The target was the ribosome hibernation promoting factor of Aeoliella: MQVRVSTRHGHLSEASKEKITKKVEKLRRLFDRLNDIQVVVDLKDEHNPIVEVQASAEKAKDFVASEKSTEMMAALDLVLDKLEKQLRRYKEKVVERHRDRDREGRQAESEYTADEEE

The starting binder was a nanobody of 114 residues: QVQLVETGGGLVQPGGSLRLSCTASGFTFSYHPMTWYRQAPGKQRELVAVISPIIGVANYTDSVRGRFTISRDNTKNMVYLQMNSLKPEDTAVYYCNVEGSGSWGQGTQVTVSS

Computed backbone of the complex, before any changes:
């Protein structure tokens, strides 16, 4: 799994980038097929940083979330919470599709990503 | 108040192309993912595509992947949907939206008929 951390309109220390990398590594526990994570921190408003994370896996949809907070690490925590929910829903949807192939289909669920329609 | 104005719909033959535009106001556009939805007569509104605000990651429902392209211009507060290789099944009213707003525009009609 590769993690890339970058900034827009600003600068992050190597210590901050390492701290971000360590936090995002936990997503692999939720979905071990993740192969690439991109983190972008937008510092246009230094007092209200925006963090966006894209998590990608082979033969699966891309998972993306963004959040703003008064602290960068707090914004990252909110993003990771959103991604965790997306990953859990995706895994549950995959399991439920296998069960339901012998039943009536289910309606597609509303979510941040647009990868599937049922 | 969130305001969303969709344009660019029309009547087109199968295999044709259309470019939809959406002008957004009433919120900080560059902070939010933007979504295209569509609603065919007698059906529920369905998600078509979404684009993230910073990286610009695009995701598509399976039925349009490879044919439709979502894009955005944060300097103009606009989001676009380029629709290629159109099929009769794509006939619907198309809406753009921002998550959590509860506001919808009038939409723009796309009709693909043989």
């Amino acid at each position: 799994m590769q993690v890339r951390v970058s900034t827009r309109h600003g600068h992050l220390s190597e210590a901050s980038k390492e701290k971000i990398t360590k936090k995002v590594e936990k997503l692999r526990r939720l979905f071990d097929r993740l192969n690439d994570i991109q983190v972008v921190v937008d510092l246009k408003d230094e007092h209200n940083p925006i963090v966006e994370v894209q998590a990608s896996a082979e033969k699966a949809k891309d998972f993306v979330a963004s959040e703003k907070s008064t602290e960068m690490m707090a914004a990252l925590d909110l993003v990771l919470d959103k991604l965790e929910k997306q990953l859990r829903r995706y895994k549950e949807k995959v399991v439920e599709r296998h069960r339901d192939r012998d039943r009536e289909g289910r309606q597609a669920e509303s979510e941040y990503t647009a990868d599937e329609e049922e | 108040q969130v305001q969303l104005v969709e344009t660019g719909g029309g009547l087109v033959q199968p295999g044709g192309s259309l470019r939809l535009s959406c002008t957004a106001s009433g919120f900080t556009f560059s902070y939010h993912p933007m979504t295209w939805y569509r609603q065919a007569p007698g059906k529920q509104r369905e998600l078509v595509a979404v684009i993230s605000p910073i990286i610009g990651v695009a995701n598509y429902t399976d039925s349009v992947r490879g044919r439709f392209t979502i894009s955005r211009d944060n300097t103009k507060n606009m989001v676009y949907l380029q629709m290629n290789s159109l099929k009769p099944e794509d006939t619907a009213v198309y809406y753009c939206n921002v998550e959590g707003s509860g506001s919808w525009g009038q939409g723009t009609q796309v009709t693909v008929s043989s």

The site lay on the target's β-strands, where hydrophobic Val40, Ile50 and Val64 sat among polar residues such as Arg8, Glu52 and Gln54. The binder engaged it mainly through CDR2, with Ser52, Ile54 and Ile55 gathered around target Glu52, while Tyr31 reached in from CDR1. Residues are numbered sequentially along each chain, not by an antibody scheme. However plausible, the structures and binding effects described here were computed, not measured.

The first variant was p.Asn59Ile/p.Gly100Asp. Binder Asn59, in CDR2, had hydrogen-bonded to the backbone of target Asp62, while Gly100, in CDR3, had no stable contact. Once these changes were adopted, the binder was predicted to bind more tightly, and this became the working design. Ile59 lay against target Asp62 and Val64. The pose shifted, giving binder Tyr31 a backbone hydrogen bond to target Ser66 and bringing binder Pro33 onto target Ala65. Covering a valine with a hydrophobic side chain may have helped, although the effect could not be separated from that of Asp100, which found no lasting partner.

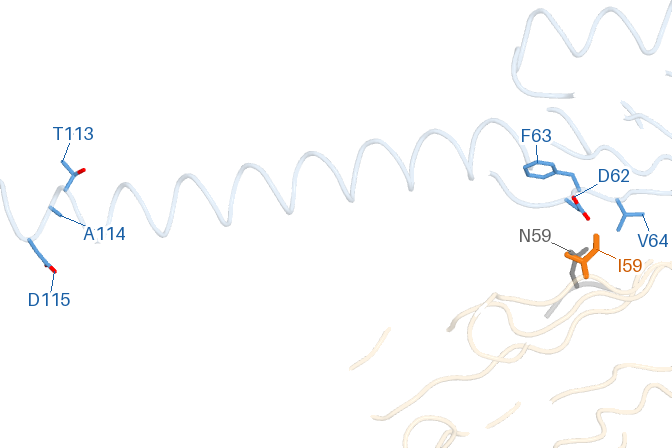
The p.Asn59Ile change, with the old side chain in gray, the new one in orange and target residues, including Asp62, Phe63 and Val64, in blue. The close-ups each come from a single predicted structure, whose polar contacts are dashed; the text goes by what most predictions agree on, which may be fewer bonds.

In p.Val57Glu/p.Asp100Trp, the CDR2 valine had rested on target Gln54, and the aspartate had made no regular contact. This variant lost much of its predicted affinity and was set aside. It could not be placed reliably on the target, so no new contacts could be assigned. A charge at a packing position or a bulky ring in CDR3 could each have been responsible.

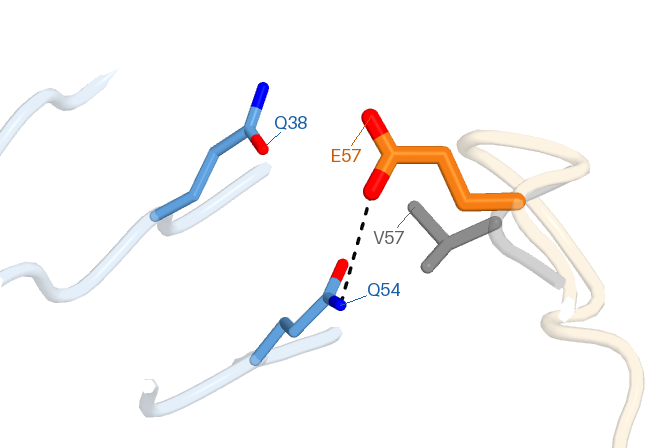
The p.Val57Glu change beside target Gln38 and Gln54.

Next came p.Ile54Ser/p.Glu99Arg. Binder Ile54 had made backbone hydrogen bonds to target Arg8 and Glu52 and packed against Ile50 and Glu52, while binder Glu99 had formed a salt bridge with Lys82 on a target helix. It seemed from the prediction that these changes left affinity far lower. No dependable pose emerged. Serine probably gave up hydrophobic packing, and arginine would have set a positive charge against the lysine, but their shares of the loss were unknown.

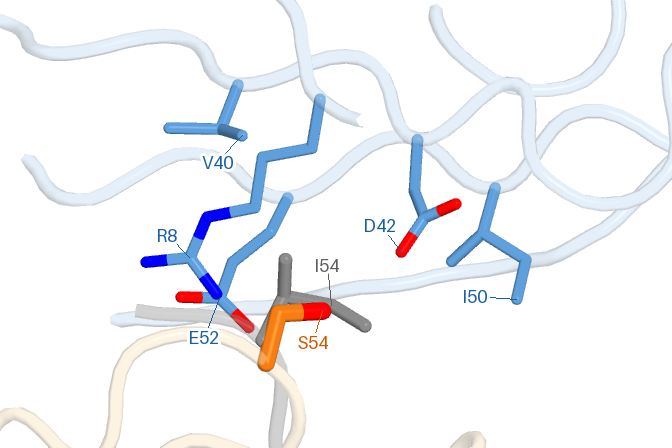
The p.Ile54Ser change, laid onto the earlier pose, among target Arg8, Val40, Ile50 and Glu52.

The single change p.Phe29Ser replaced a CDR1 residue that had no persistent contact with the target. In this variant the modelled interaction was strengthened, and it became the working design. Ser29 also stayed out of the interface, but the binder shifted: its Ile59 reached target Phe63, its Asp100 approached the like charge of target Glu67, and its Pro33 eased off target Ala65. The contacts did not readily explain the gain, which may have come indirectly through the shape of CDR1.

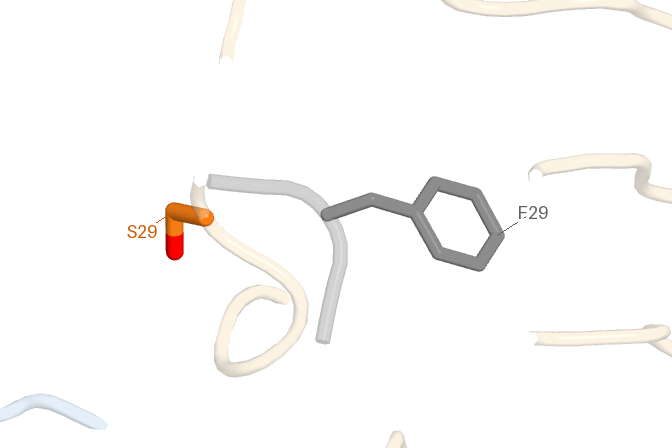
The p.Phe29Ser change, with no target residue near enough to be drawn.

The variant p.Pro33His/p.Ser52Asp/p.Pro53Arg altered both CDR1 and CDR2. Binder Ser52 had hydrogen-bonded to target Glu52 and touched Val64. Of the prolines, Pro33 had only grazed target Ala65 and Ser66, and Pro53 target Glu52 and Ser66. In summary, the prediction was a severe setback. No convincing complex was found. Repulsion between the new aspartate and target Glu52 was a plausible cause, as was loosening of the loops without their prolines.

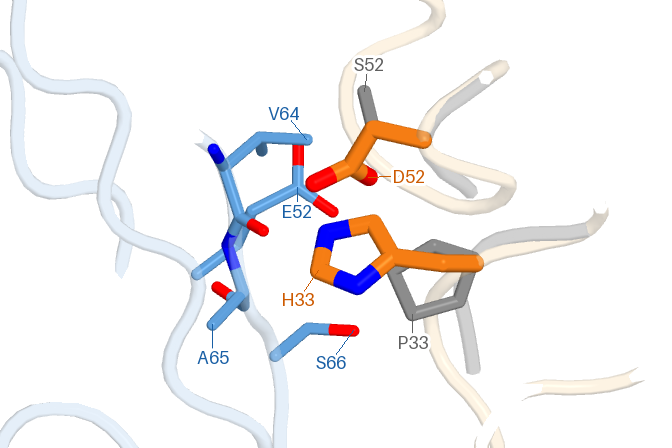
The p.Pro33His/p.Ser52Asp changes, laid onto the earlier pose, with target Glu52, Val64, Ala65 and Ser66.

In p.Ile55Leu/p.Ser101Thr, the isoleucine had packed against target Gln38, Val40 and Glu52, with a backbone hydrogen bond to the last, and the CDR3 serine had no fixed partner. The bottom line was that predicted binding was essentially unaffected, so the working design stood. Leu55 reproduced the old contacts, and Thr101 added none. Position 55 apparently accepted an aliphatic side chain with different branching.

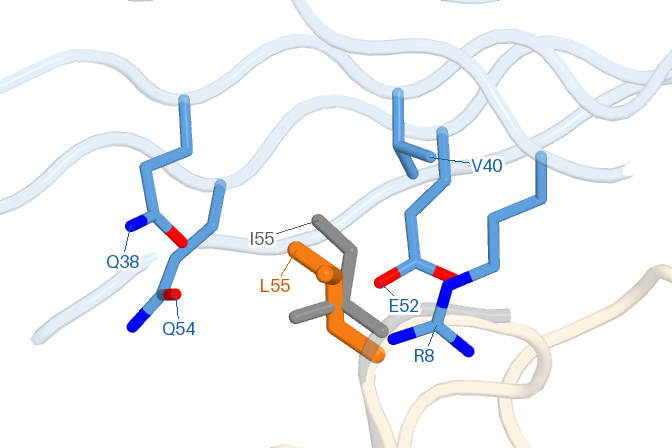
The p.Ile55Leu change beside target Gln38, Val40 and Glu52.

The changes p.Ser52Trp/p.Ile54Leu replaced the serine bonded to target Glu52 and the isoleucine lying across target Arg8, Val40, Ile50 and Glu52. With them in place, the binder was expected to bind far more loosely. Trp52 packed against target Glu52, Val64 and Ala65 without the serine's hydrogen bond, and Leu54 lacked the backbone bond to target Arg8. The pose moved, and binder Glu99 lost its salt bridge to target Lys82. The large indole may have displaced the loop, though the leucine could also have contributed.

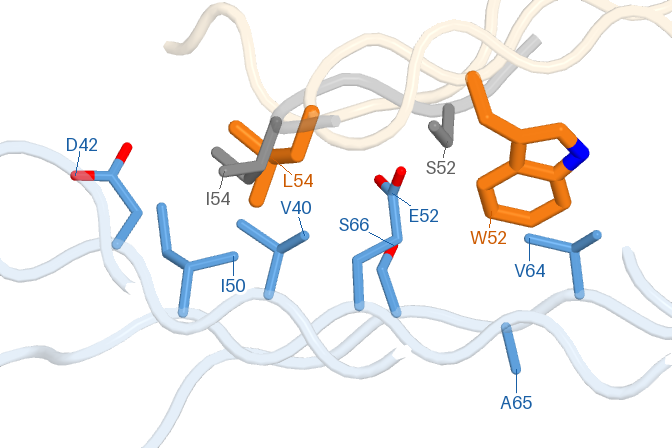
The p.Ser52Trp/p.Ile54Leu changes with target Val40, Ile50, Glu52 and Val64.

The variant p.Pro33Leu/p.Ile55Leu changed the proline that skimmed target Ala65 and Ser66 and the isoleucine on target Gln38, Val40 and Glu52. It gained predicted affinity and became the working design. Leu55 kept the same partners, Leu33 lightly brushed target Val64 and Ser66, and a shift in pose brought binder Val57 onto target Val64. Because Leu55 had earlier appeared in a neutral variant, Leu33 was the likelier contributor, perhaps by letting the loops settle differently, but it was not tested alone.

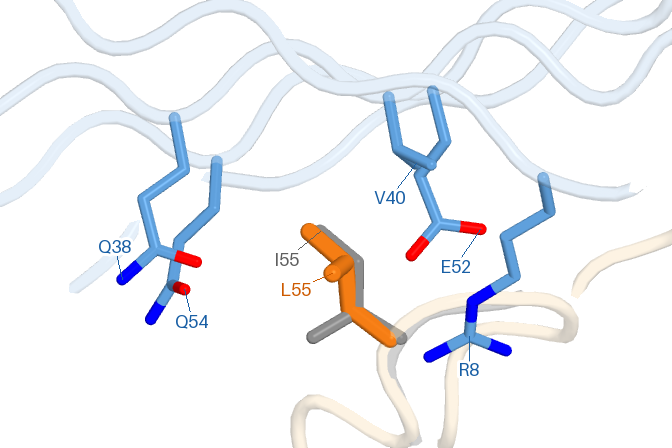
The p.Ile55Leu change among target Arg8, Gln38, Val40, Glu52 and Gln54.

In p.Tyr31Trp/p.Ile59Tyr, the original tyrosine had rested on target Ile50 and Lys68, and the isoleucine on target Asp62, Phe63 and Val64. The computed interaction was greatly weakened. Trp31 retained its predecessor's partners, but Tyr59 left the strand for Tyr112 in a target loop, and in the altered pose binder Glu99 met target Glu116. Lost packing at position 59 seemed the likeliest explanation, as though the ring did not fit where isoleucine had.

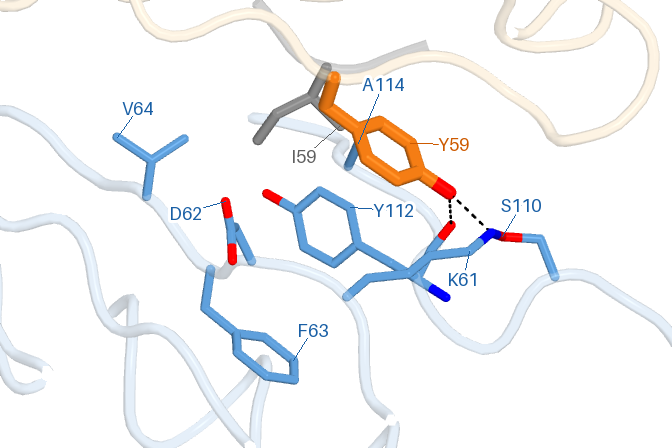
The p.Ile59Tyr change with target Asp62, Phe63, Val64 and Tyr112.

The change p.Tyr31Phe removed only the hydroxyl from the ring that lay on target Ile50 and Lys68. The prediction amounted to a neutral change, which was not carried forward. Phe31 kept those contacts, touched target Glu67 and made a backbone hydrogen bond to target Ser66, while binder Tyr37 hydrogen-bonded to target Ser110. The hydroxyl thus appeared dispensable, and the added contacts brought no evident benefit.

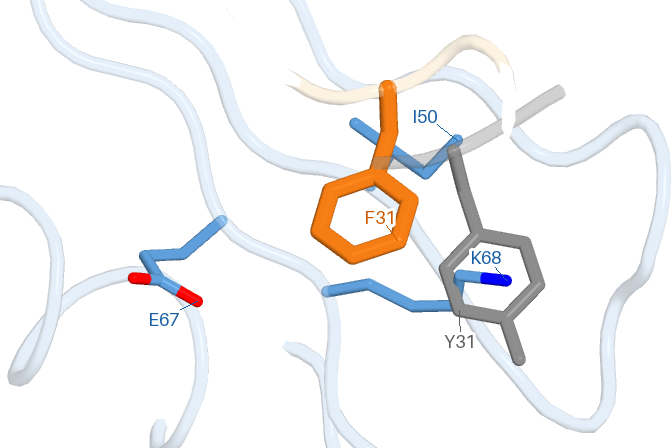
The p.Tyr31Phe change beside target Ile50, Glu67 and Lys68.

The variant p.Ile54Gly/p.Gly56His removed one CDR2 side chain and added another. Binder Ile54 had covered target Arg8, Val40, Asp42, Ile50 and Glu52, whereas Gly56 had scarcely reached target Glu52. These changes appeared to leave predicted affinity much lower. The binder's placement was uncertain. Glycine could not have replaced the isoleucine's packing, and histidine may have strained a turn that relied on glycine's flexibility.

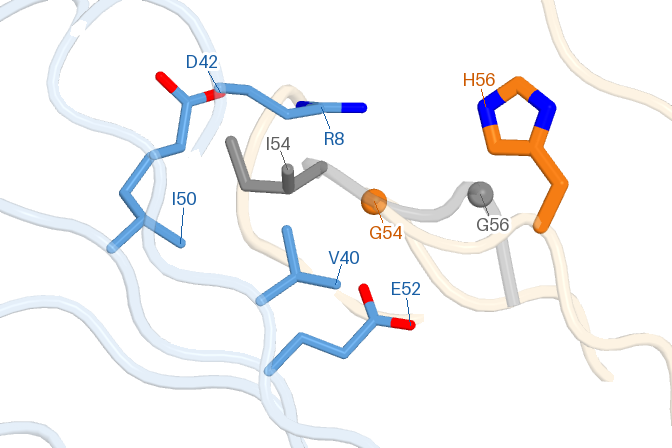
The p.Ile54Gly/p.Gly56His changes with target Arg8, Val40, Asp42, Ile50 and Glu52.

The change p.Pro53Lys replaced a CDR2 proline that by now sat against target Ser66. The net result was much poorer predicted binding. Lys53 lost that contact and only grazed target Glu52, forming no salt bridge despite the opposite charge. Since this change came alone, the loss belonged to position 53, where proline probably both supplied packing and held the loop in shape.

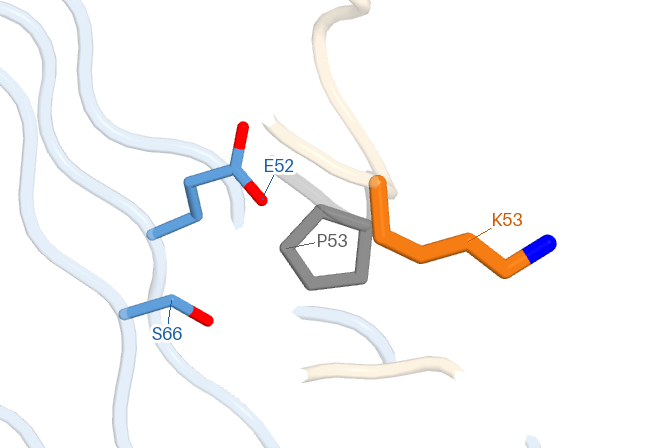
The p.Pro53Lys change beside target Glu52 and Ser66.

In p.Leu55Tyr/p.Val57Leu, the leucine had contacted target Gln38, Val40 and Glu52, and the valine target Gln54 and Val64. Once both were enlarged, the modelled binder held the target far more loosely. Leu57 kept the valine's partners. Tyr55 still touched target Val40 and hydrogen-bonded to Ser6, but lost the backbone bond to Glu52. As the pose shifted, binder Ile54 also lost its bond to target Arg8 and its contact with Asp42. The ring may have levered CDR2 away from its backbone bonds.

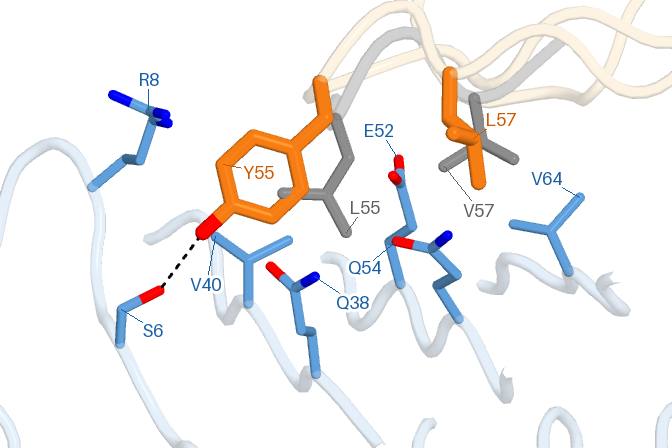
The p.Leu55Tyr/p.Val57Leu changes with target Ser6, Val40, Glu52, Gln54 and Val64.

The variant p.Tyr31His/p.Ser52Asn replaced the ring on target Ile50 and Lys68 and the serine that engaged target Glu52 and Val64. It suffered a large loss of predicted affinity. No trustworthy pose was available to show why. Asparagine can form hydrogen bonds, but it may have been too large for the serine's place, and the histidine's part could not be judged from this variant alone.

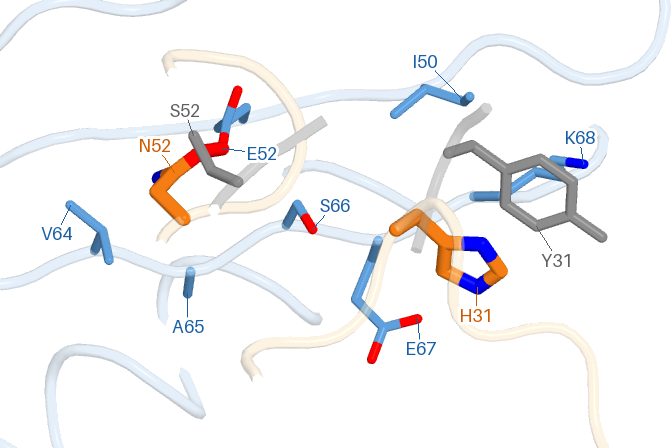
The p.Tyr31His/p.Ser52Asn changes with target Ile50, Glu52, Val64 and Lys68.

The changes p.Ile54Met/p.Ile59Ser affected the isoleucine spanning the patch around target Val40 and Ile50 and the one on target Asp62, Phe63 and Val64. The predicted interaction was sharply weakened. Met54 kept the old packing and added target Val51, but lost the backbone bond to Arg8. Ser59 made only glancing contact with target Lys61 and Asp62. Either the missing bond or the loss of hydrophobic cover at position 59 could have accounted for the result.

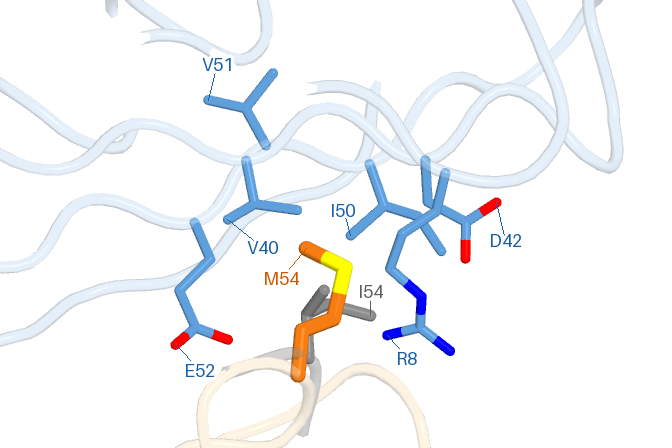
The p.Ile54Met change among target Arg8, Val40, Ile50, Val51 and Glu52.

In p.Thr28Ser/p.Tyr31His/p.Leu55Met, the CDR1 threonine had no settled contact, the tyrosine lay on target Ile50 and Lys68, and the leucine on target Gln38, Val40 and Glu52. Taken together, these were a predicted improvement and entered the working design. Ser28 remained unengaged, and His31 kept the tyrosine's partners. Met55 preserved the backbone bond to target Glu52 and the packing on Val40 and Glu52, while exchanging target Gln38 for Val53 and Gln54. Its flexible chain may have fitted the strand better, although no change was isolated. The tolerance of His31 here also pointed to Asn52 as the earlier difficulty.

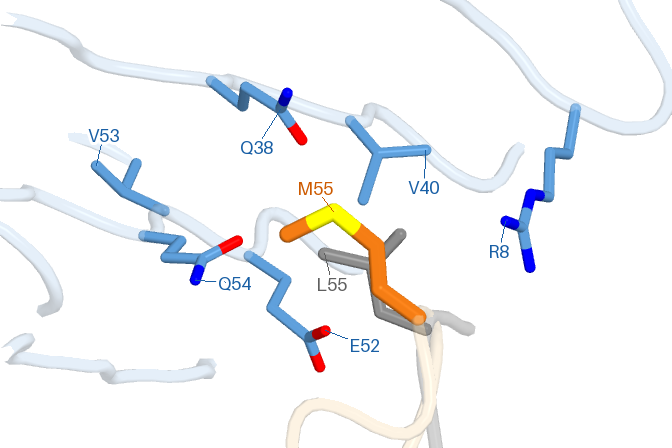
The p.Leu55Met change with target Gln38, Val40, Glu52, Val53 and Gln54.

The variant p.Leu33Trp/p.Glu99Gln/p.Asp100Glu followed. Binder Leu33 had come to lie on target Val64 and Tyr112, and both CDR3 acids formed salt bridges with target Lys82, with Asp100 also near target Glu67. The changes seemed to leave computed affinity far lower. Trp33 contacted target Val64, Ala65 and Ser66, but neither Gln99 nor Glu100 held a partner. In the shifted pose, binder His31 left target Lys68, and binder Ser52 left target Val64. Lost charge pairing and crowding by tryptophan were both credible causes.

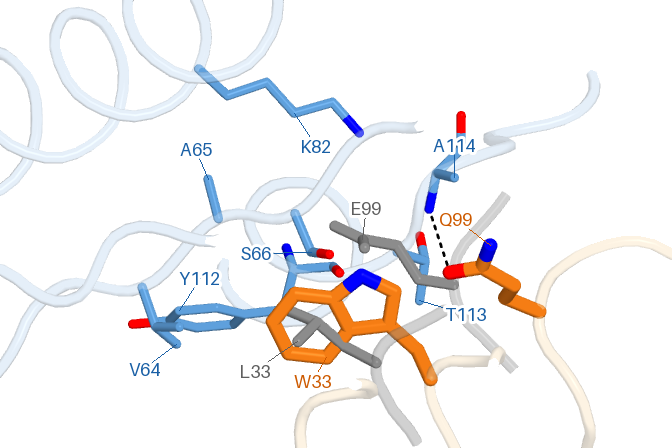
The p.Leu33Trp/p.Glu99Gln changes with target Val64, Ser66, Lys82 and Tyr112.

In p.Pro53Leu/p.Glu99Gln/p.Gly102Ala, the proline had rested on target Ser66, the glutamate had paired with target Lys82, and the CDR3 glycine had no consistent contact. The upshot was far poorer predicted binding. No reliable pose was obtained, but the result agreed with the earlier losses in variants lacking binder Pro53 or Glu99.

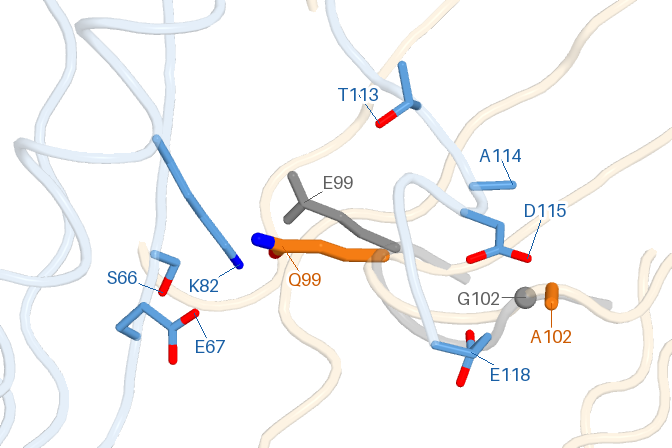
The p.Glu99Gln/p.Gly102Ala changes, laid onto the earlier pose, with target Glu67, Lys82 and Ala114.

The best design therefore carried p.Thr28Ser/p.Phe29Ser/p.Tyr31His/p.Pro33Leu/p.Ile55Met/p.Asn59Ile/p.Gly100Asp and was predicted to bind far better than the starting nanobody, through a confidently modelled interface.

Its sequence was: QVQLVETGGGLVQPGGSLRLSCTASGFSSSHHLMTWYRQAPGKQRELVAVISPIMGVAIYTDSVRGRFTISRDNTKNMVYLQMNSLKPEDTAVYYCNVEDSGSWGQGTQVTVSS

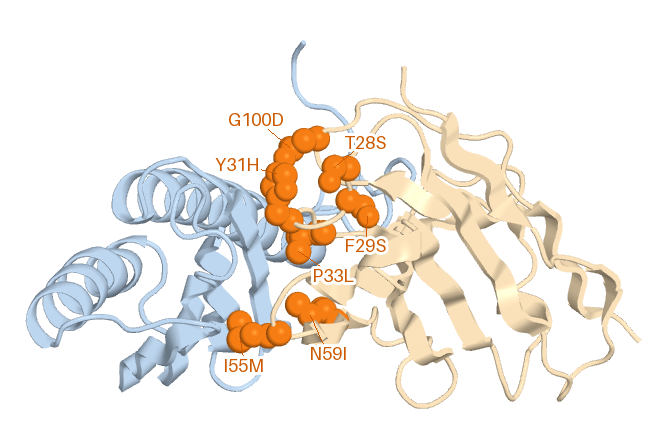
The whole final complex, with the target in pale blue, the binder in pale orange and the side chains that differ from the start as orange spheres.

The predictions favored a binder that laid CDR2 across the target's strands, with backbone hydrogen bonds to target Arg8 and Glu52. That loop did best with a small hydrogen-bonding serine at 52, proline at 53 and isoleucine at 54 over target Val40 and Ile50. It also favored a nonaromatic hydrophobic residue at 55, with valine at 57 and isoleucine at 59 around target Val64. In CDR1, tyrosine, phenylalanine or histidine served at 31 against target Ile50 and Lys68, with leucine preferred at 33 and, for unclear reasons, serine at 29. In CDR3, acidic residues at 99 and 100 paired with target Lys82. At the periphery, binder Tyr37 and Val50 met target Tyr112, and binder Trp104 met target Ala114.

The predictions disfavored variants that enlarged binder Ser52, replaced Pro53 or Ile54, removed the negative charge at 99, or placed large aromatic rings at 33, 55 or 59. Among these, only the loss at position 53 was shown by a single change, so the other cautions remained inferences from changes made together.